# A minibinder on the helices and strand edge of SecB

The target was the protein-export chaperone SecB from an unclassified Paenibacillus, possibly a single domain of it: MVTHDSDFYLKAYNFARIKVQLEKVILEEITTKKNCDEVNANYVVKMEFGTKTTVIDEETVDGYLRTVVNLKQEEKDSNDLEIVIVYRGSFVRKPESTITNLEQWVDMQVVPLLLSYVRTTVSNISVQMGFDPIVIPTMDVLESVKLNTEINQDLEDDLNVN

The starting design was an 86-residue minibinder: GIKIEISDSAKEAMKALAKALKEMSDNPPKSKEEEDKQLKKIKEAFQEFIGKLLADGLKGMSKKAKVTVEVEFDGNDAKITITIEN

In silico complex, binder last:
Amino acid sequence: MVTHDSDFYLKAYNFARIKVQLEKVILEEITTKKNCDEVNANYVVKMEFGTKTTVIDEETVDGYLRTVVNLKQEEKDSNDLEIVIVYRGSFVRKPESTITNLEQWVDMQVVPLLLSYVRTTVSNISVQMGFDPIVIPTMDVLESVKLNTEINQDLEDDLNVN
Amino acid sequence: GIKIEISDSAKEAMKALAKALKEMSDNPPKSKEEEDKQLKKIKEAFQEFIGKLLADGLKGMSKKAKVTVEVEFDGNDAKITITIEN
Repeated sequence: MVTHDSDFYLKAYNFARIKVQLEKVILEEITTKKNCDEVNANYVVKMEFGTKTTVIDEETVDGYLRTVVNLKQEEKDSNDLEIVIVYRGSFVRKPESTITNLEQWVDMQVVPLLLSYVRTTVSNISVQMGFDPIVIPTMDVLESVKLNTEINQDLEDDLNVN
Repeated sequence: GIKIEISDSAKEAMKALAKALKEMSDNPPKSKEEEDKQLKKIKEAFQEFIGKLLADGLKGMSKKAKVTVEVEFDGNDAKITITIEN
């Protein structure tokens, strides 16, 4: 069992993801403000990702991902760029799922499933407003887990369910 | 694709998630209250792992950057704050 680490991590990650399906994504809010005439050299970048869920019915939960991106020069008191983005995803319980706490499972999936939409929007807005593109990386959780053999060993010891 | 080197803190968050999942699998909840407690533990571990993995990805894209991450919970709501300094 210990020698099949990637399969074990895949099972753990997939267990967290197998309960819901994202069916629809809507941009609910986008607000941007540029507070400078010239884009300057170095920025402190602050990103906030907030999640919220709203139960629609027994099979559907809406998940919201609110993203705030601020670019500030160290010596300034104000942000040169402010971006607020809210995406709403409609998450539906998969037919084979029997869990009763759908909202908690949806809440876990909001960031990993909606982040790609945020990434596209943030990159486009930052460039259009004259800044270097702000790039949010792809979250390939499964690939990242597979590449880390040290975690595989420890997780197999803790999760041995044979 | 971009490969992300998993940090020690992300590894610890993944271990906590794996342990919480195993605990629920080994001890199925007998009530909704028990299920809610187990799922809250799983959710918090998952959000910690996701936040740290995202921070690791951002660090991998900029060798000069100092990247810090904070994950906070308010009931069902999670907030992941990432600060990137050059």

The binder's second strand paired with the target's strand from Val45 to Thr51. Its second helix lay across the target's helical stretch from Gln104 to Leu115 and the segment from Val135 to Val141, while its first helix met helices near the target's termini.

All structures and effects described here came from computation, not from experiment. Each mutant was made from the best design at that point, the parent sequence, and compared with it.

## The helical contacts and the middle of the strand

The first mutant had isoleucine in place of the binder's Leu53, which rested against the target's Met139 and Val141. In a word, the prediction was neutral. Isoleucine kept Val141 and let go of Met139, suggesting some latitude in the shape of this nonpolar side chain. Leucine stayed.

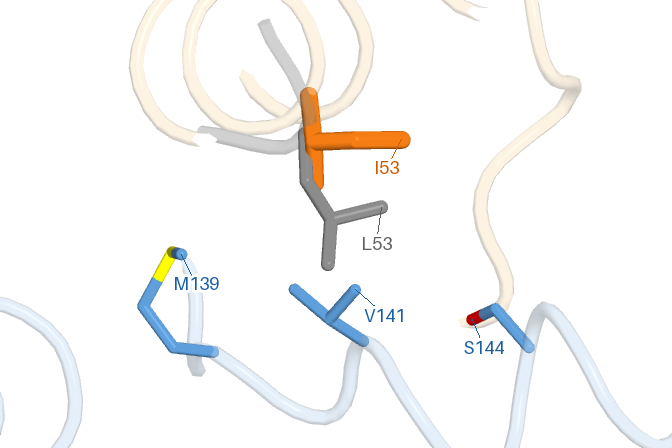
Isoleucine in place of Leu53 near the target's Met139, Val141 and Ser144, with the old side chain gray, the new one orange and target residues blue. Throughout, dashed lines are the polar contacts of just the one model drawn; the description keeps to bonds found in a majority of the models.

Next came isoleucine in place of Lys15, a first-helix residue that only grazed the target's Asp154 and Leu155. This mutant kept its predicted affinity. Isoleucine found no steady partner on the target, and the lysine, which was retained, had probably contributed little.

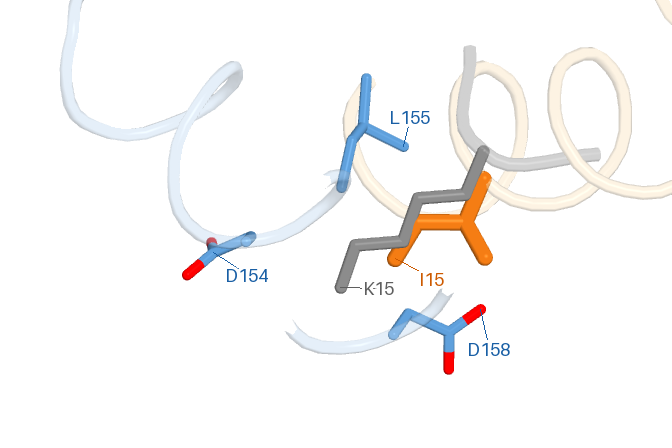
Isoleucine in place of Lys15, with the target's Asp154, Leu155 and Asp158.

On the binder's second strand, phenylalanine was tried in place of Lys79, which brushed the target's Glu48, Phe49 and Gly50. Following this mutation, the binder was expected to bind about as strongly as before. The ring lay against Gly50, apparently too modest a contact to matter, and the parent sequence stood.

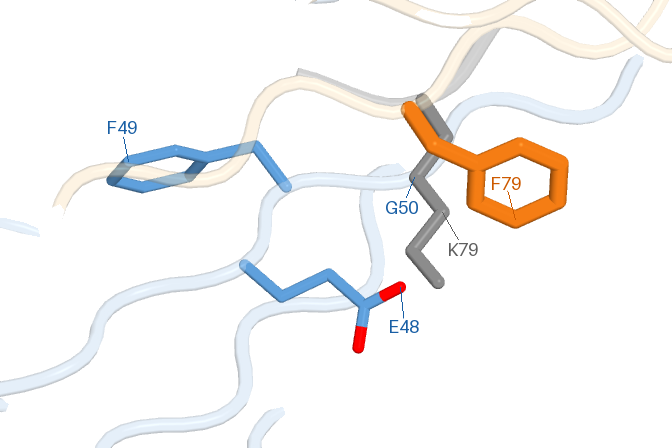
Phenylalanine in place of Lys79, with the target's Glu48, Phe49 and Gly50.

Leucine in place of Phe46 removed a second-helix ring that sat against the target's Met108 and Pro112. The model flagged this mutant as probably looser than the parent sequence. Leucine reached Met108 but not Pro112, and the binder's Gln47 lost its hydrogen bond to the backbone of the target's Asp107. The smaller side chain likely left the space underfilled, and phenylalanine stayed.

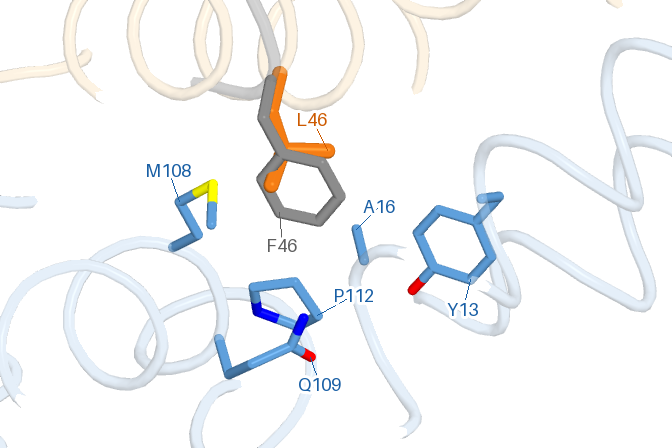
Leucine in place of Phe46, with the target's Tyr13, Ala16, Met108, Gln109 and Pro112.

## Around the target's Thr51 and Asp107

Asparagine in place of Asp77 altered a residue of the binder's second strand that made only glancing contact with the target's Thr51 and Lys52. The expectation was that this mutant should bind more tightly than the parent sequence. Asparagine settled against Thr51, perhaps because a neutral amide is easier to shield from water than a carboxylate. The mutation was carried forward.

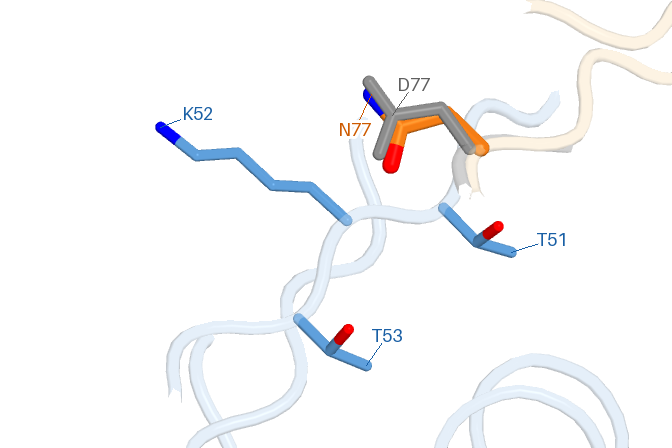
Asparagine in place of Asp77, with the target's Thr51, Lys52 and Thr53.

Then came arginine in place of Lys43 on the binder's second helix. The lysine hydrogen-bonded to the target's Gln104, lay against Asp107 and Met108, and formed a salt bridge with Asp107. The mutant complex was predicted to be tighter than that of the parent sequence.

Arginine kept the same partners, while new hydrogen bonds joined the binder's Gln47 to the target's Asp107 and the binder's Asn76 to the target's Glu103. Its broad guanidinium group may have organized this polar patch better, although its own contacts did not explain the gain. Arg43 joined Asn77 in the parent sequence.

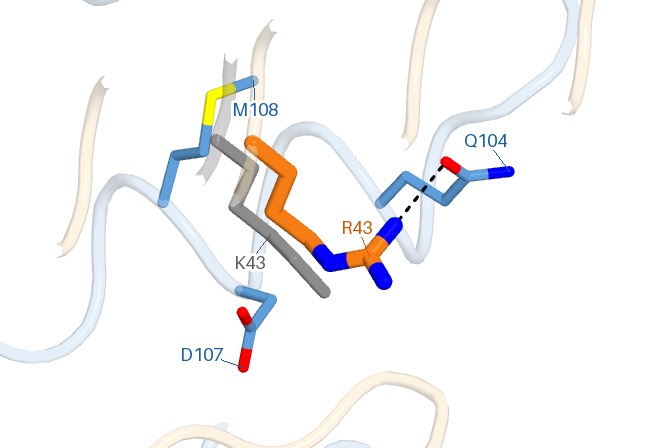
Arginine in place of Lys43, with the target's Gln104, Asp107 and Met108.

Tyrosine was then put in place of the binder's Asn77, which by now touched both Thr51 and Lys52 of the target. The one-word summary of the prediction was worse. Tyrosine held on to Lys52 but lost Thr51. Given the earlier result with aspartate, the position seemed to suit a compact, uncharged side chain, and asparagine stayed.

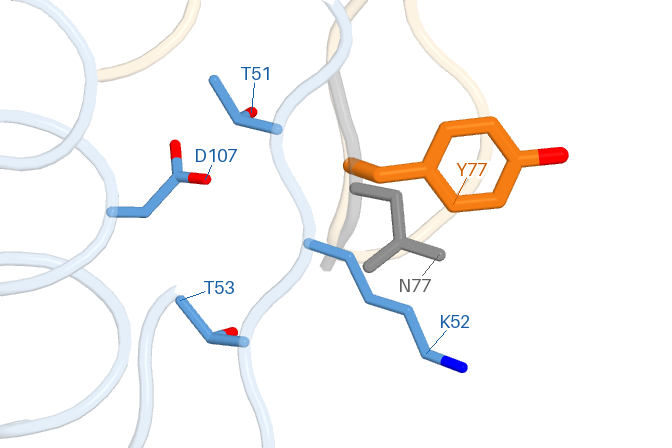
Tyrosine in place of Asn77, with the target's Thr51, Lys52, Thr53 and Asp107.

## The second helix and the neighboring strand

Glutamate in place of Leu58 changed a binder residue that nestled against the target's Met47 and Pro137. This mutant lost a great deal of predicted affinity. No reliable bound arrangement emerged, so there were no new contacts to inspect. Burying a charge against nonpolar residues would plausibly be very costly, and the mutation was dropped.

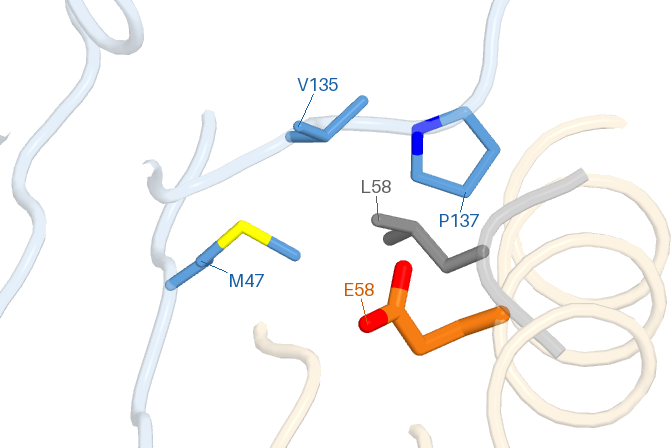
Glutamate in place of Leu58, with the target's Met47, Val135 and Pro137.

The next mutant had leucine in place of the binder's Ile50, which contacted the target's Val111, Pro112, Met139 and Val141. After this mutation, modelled binding was about as strong as before. Leucine kept only Val111 and Pro112, so staying nonpolar may have mattered more than reaching every neighbor. Isoleucine was retained.

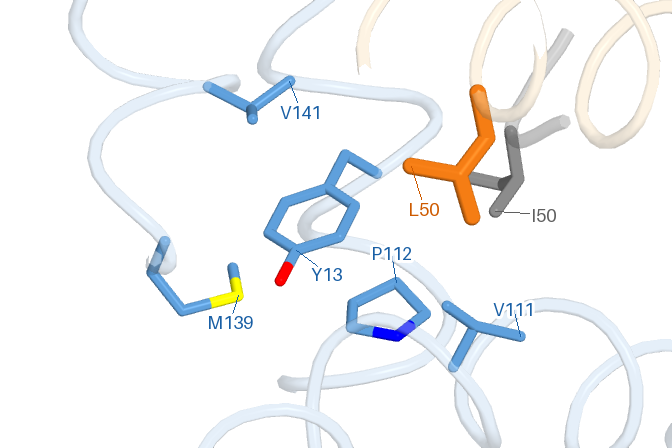
Leucine in place of Ile50, with the target's Tyr13, Val111, Pro112, Met139 and Val141.

Isoleucine was tried in place of the binder's Phe46, whose ring in this parent sequence reached the target's Tyr13 and Ala16 as well as Met108 and Pro112. The model marked it as probably far looser. Only the Met108 contact survived. Like leucine, isoleucine apparently could not span the space the ring filled, and its branching near the backbone may have suited the helix less well. Phenylalanine stayed.

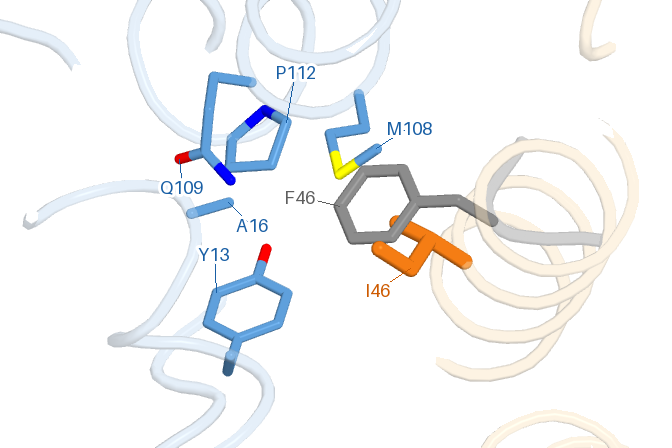
Isoleucine in place of Phe46, with the target's Tyr13, Ala16, Met108, Gln109 and Pro112.

Tyrosine in place of Ala78 enlarged a binder strand residue whose backbone hydrogen-bonded to the target's Thr51. By the prediction, this mutant should bind far less tightly than the parent sequence. The backbone bonds held, and the ring added contacts with the target's Thr51, Asp107 and Val111. However, the binder's Arg43 and Asn76 lost their hydrogen bonds to the target's Gln104 and Glu103, respectively. The ring probably crowded the junction of strand and helix, and alanine was kept.

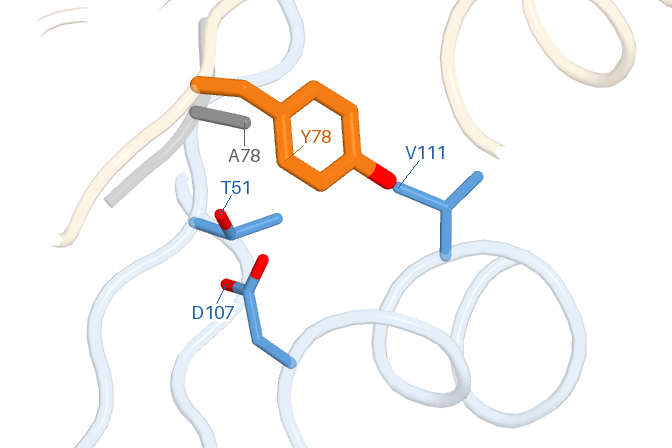
Tyrosine in place of Ala78, with the target's Thr51, Asp107 and Val111.

Lysine in place of Ile50 returned to the binder position among the target's Val111, Pro112, Met139 and Val141. The computed complex was much less tight than that of the parent sequence. Lysine lost both valines, lay against the target's Tyr13, Pro112 and Met139, and hydrogen-bonded to the backbone of Met108. That bond probably could not repay the burial of a charge where either isoleucine or leucine had served. The mutation was discarded.

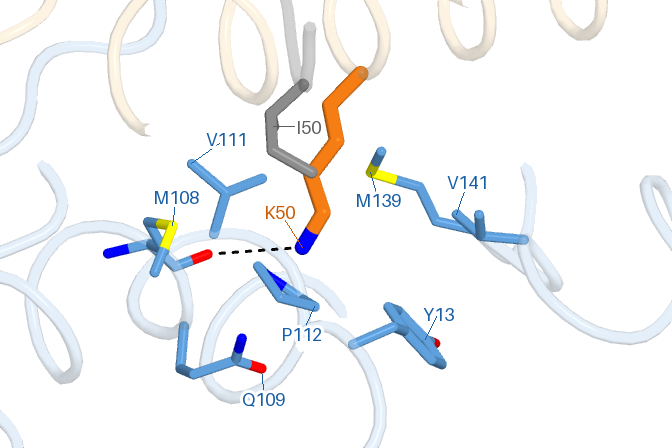
Lysine in place of Ile50, with the target's Tyr13, Met108, Gln109, Val111, Pro112, Met139 and Val141.

Phenylalanine in place of Leu58 revisited the binder's contact with the target's Met47 and Pro137. Summed up in a word, the prediction was better. The ring kept both partners and also reached the target's Ile136. This nonpolar patch, where glutamate had fared so poorly, seemed to have room for more hydrocarbon than leucine supplied. Phe58 entered the parent sequence alongside Arg43 and Asn77.

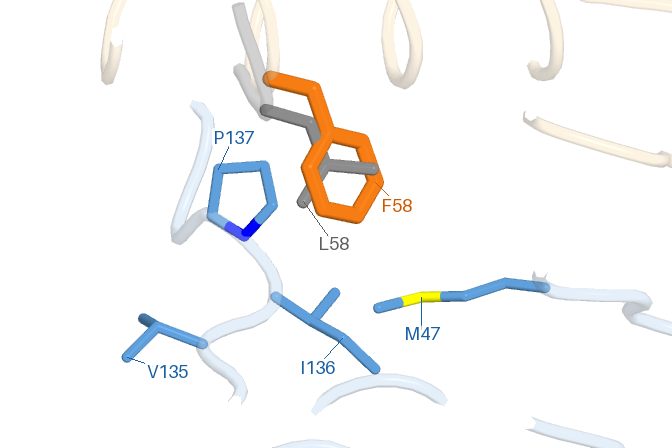
Phenylalanine in place of Leu58, with the target's Met47, Val135, Ile136 and Pro137.

Tyrosine in place of the binder's Gln47 replaced an amide that hydrogen-bonded to both the side chain and backbone of the target's Asp107. The mutant held its predicted affinity. Tyrosine preserved those bonds, added one to the target's Thr51 and lay against both residues, but the binder's Asn77 lost contact with Thr51. The gains and the loss may have cancelled, and glutamine stayed.

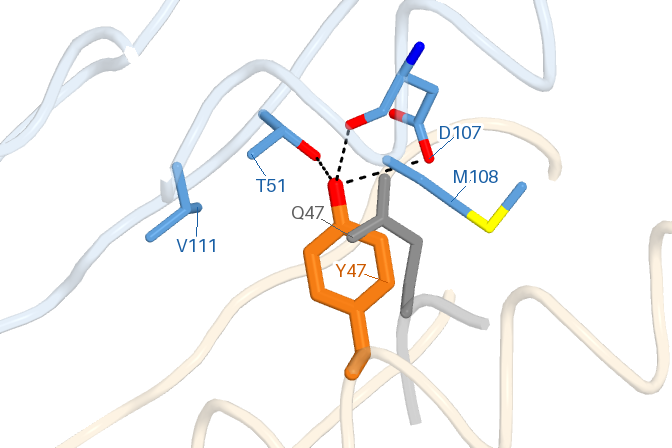
Tyrosine in place of Gln47, with the target's Thr51, Asp107, Met108 and Val111.

## The far end of the strand and the first helix

Asparagine was tried in place of the binder's Ile84, which met the target's Val45 through both backbone hydrogen bonding and side-chain packing. With this mutation, the binder was predicted to bind far more weakly. The backbone pairing remained, but the packing was gone. Asparagine is polar and a poorer strand former, so it likely gave up both nonpolar cover and support for the strand. Isoleucine was kept.

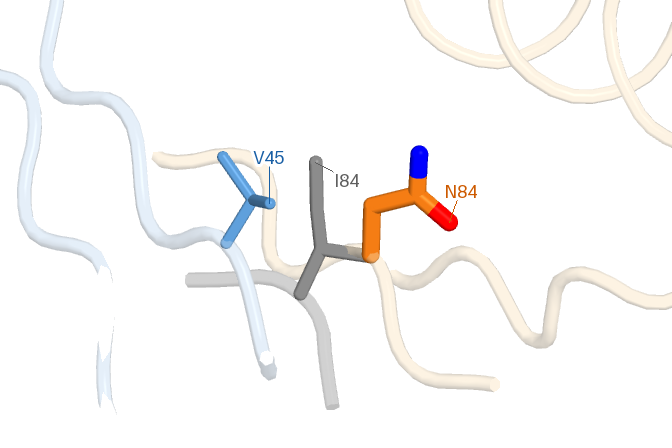
Asparagine in place of Ile84, with the target's Val45.

On the binder's first helix, phenylalanine went in place of Leu17, which had no lasting contact with the target. The model flagged it as probably indistinguishable from the parent sequence. The ring reached the target's Ala12, presumably too small a surface to help, and the mutation was not adopted.

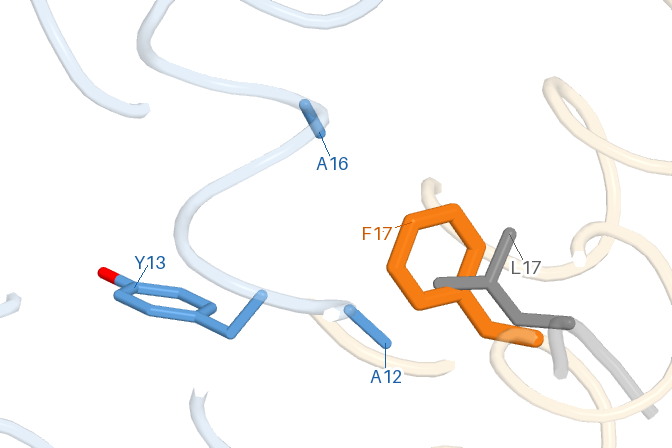
Phenylalanine in place of Leu17, with the target's Ala12, Tyr13 and Ala16.

Asparagine in place of Glu85 shortened a binder strand residue that leaned on the target's Val44. According to the model, this mutant should bind about as well as the parent sequence. Asparagine only skimmed the target's Val44 and Glu74, suggesting that little depended on this side chain. Glutamate stayed.

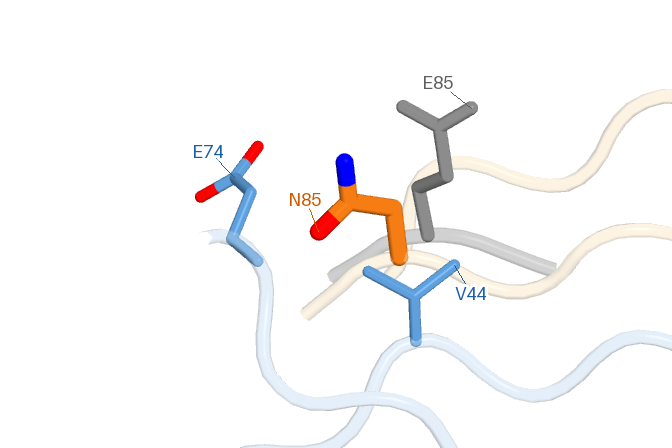
Asparagine in place of Glu85, with the target's Val44 and Glu74.

## What the target asks of a binder

The best design combined asparagine in place of Asp77, arginine in place of Lys43 and phenylalanine in place of Leu58. It was predicted to bind far better than the starting design, with a confidently modelled interface.

Its sequence was: GIKIEISDSAKEAMKALAKALKEMSDNPPKSKEEEDKQLKKIREAFQEFIGKLLADGFKGMSKKAKVTVEVEFDGNNAKITITIEN

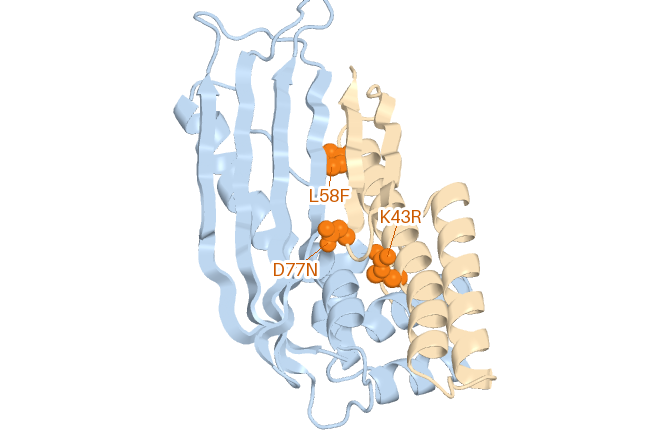
The whole final complex, with the target pale blue, the binder pale orange and the side chains that differ from the start as orange spheres.

The predictions favored a nonpolar face on the binder's second helix. That meant phenylalanine at position 46 against the target's Met108 and Pro112, isoleucine or leucine at 50 against Val111 and Pro112, and phenylalanine at 58 against Met47, Ile136 and Pro137. At the polar border, they favored arginine at binder position 43 and accepted either glutamine or tyrosine at 47, both positions engaging the target's Asp107.

Along the strand, binder residues 78, 80, 82 and 84 supplied the backbone pairing, but side chains mattered too. The predictions preferred compact, neutral asparagine at 77, small alanine at 78 and nonpolar isoleucine at 84 against the target's Val45. The mutations tried at binder positions 15, 17, 53, 79 and 85 made little computed difference.

The changes to avoid, on these predictions, were a charge at binder position 50 or 58, a smaller aliphatic residue at 46, a bulky ring at 77 or 78, and a polar residue at 84. Added contacts appeared to help only where the target had room for them and the chemistry matched.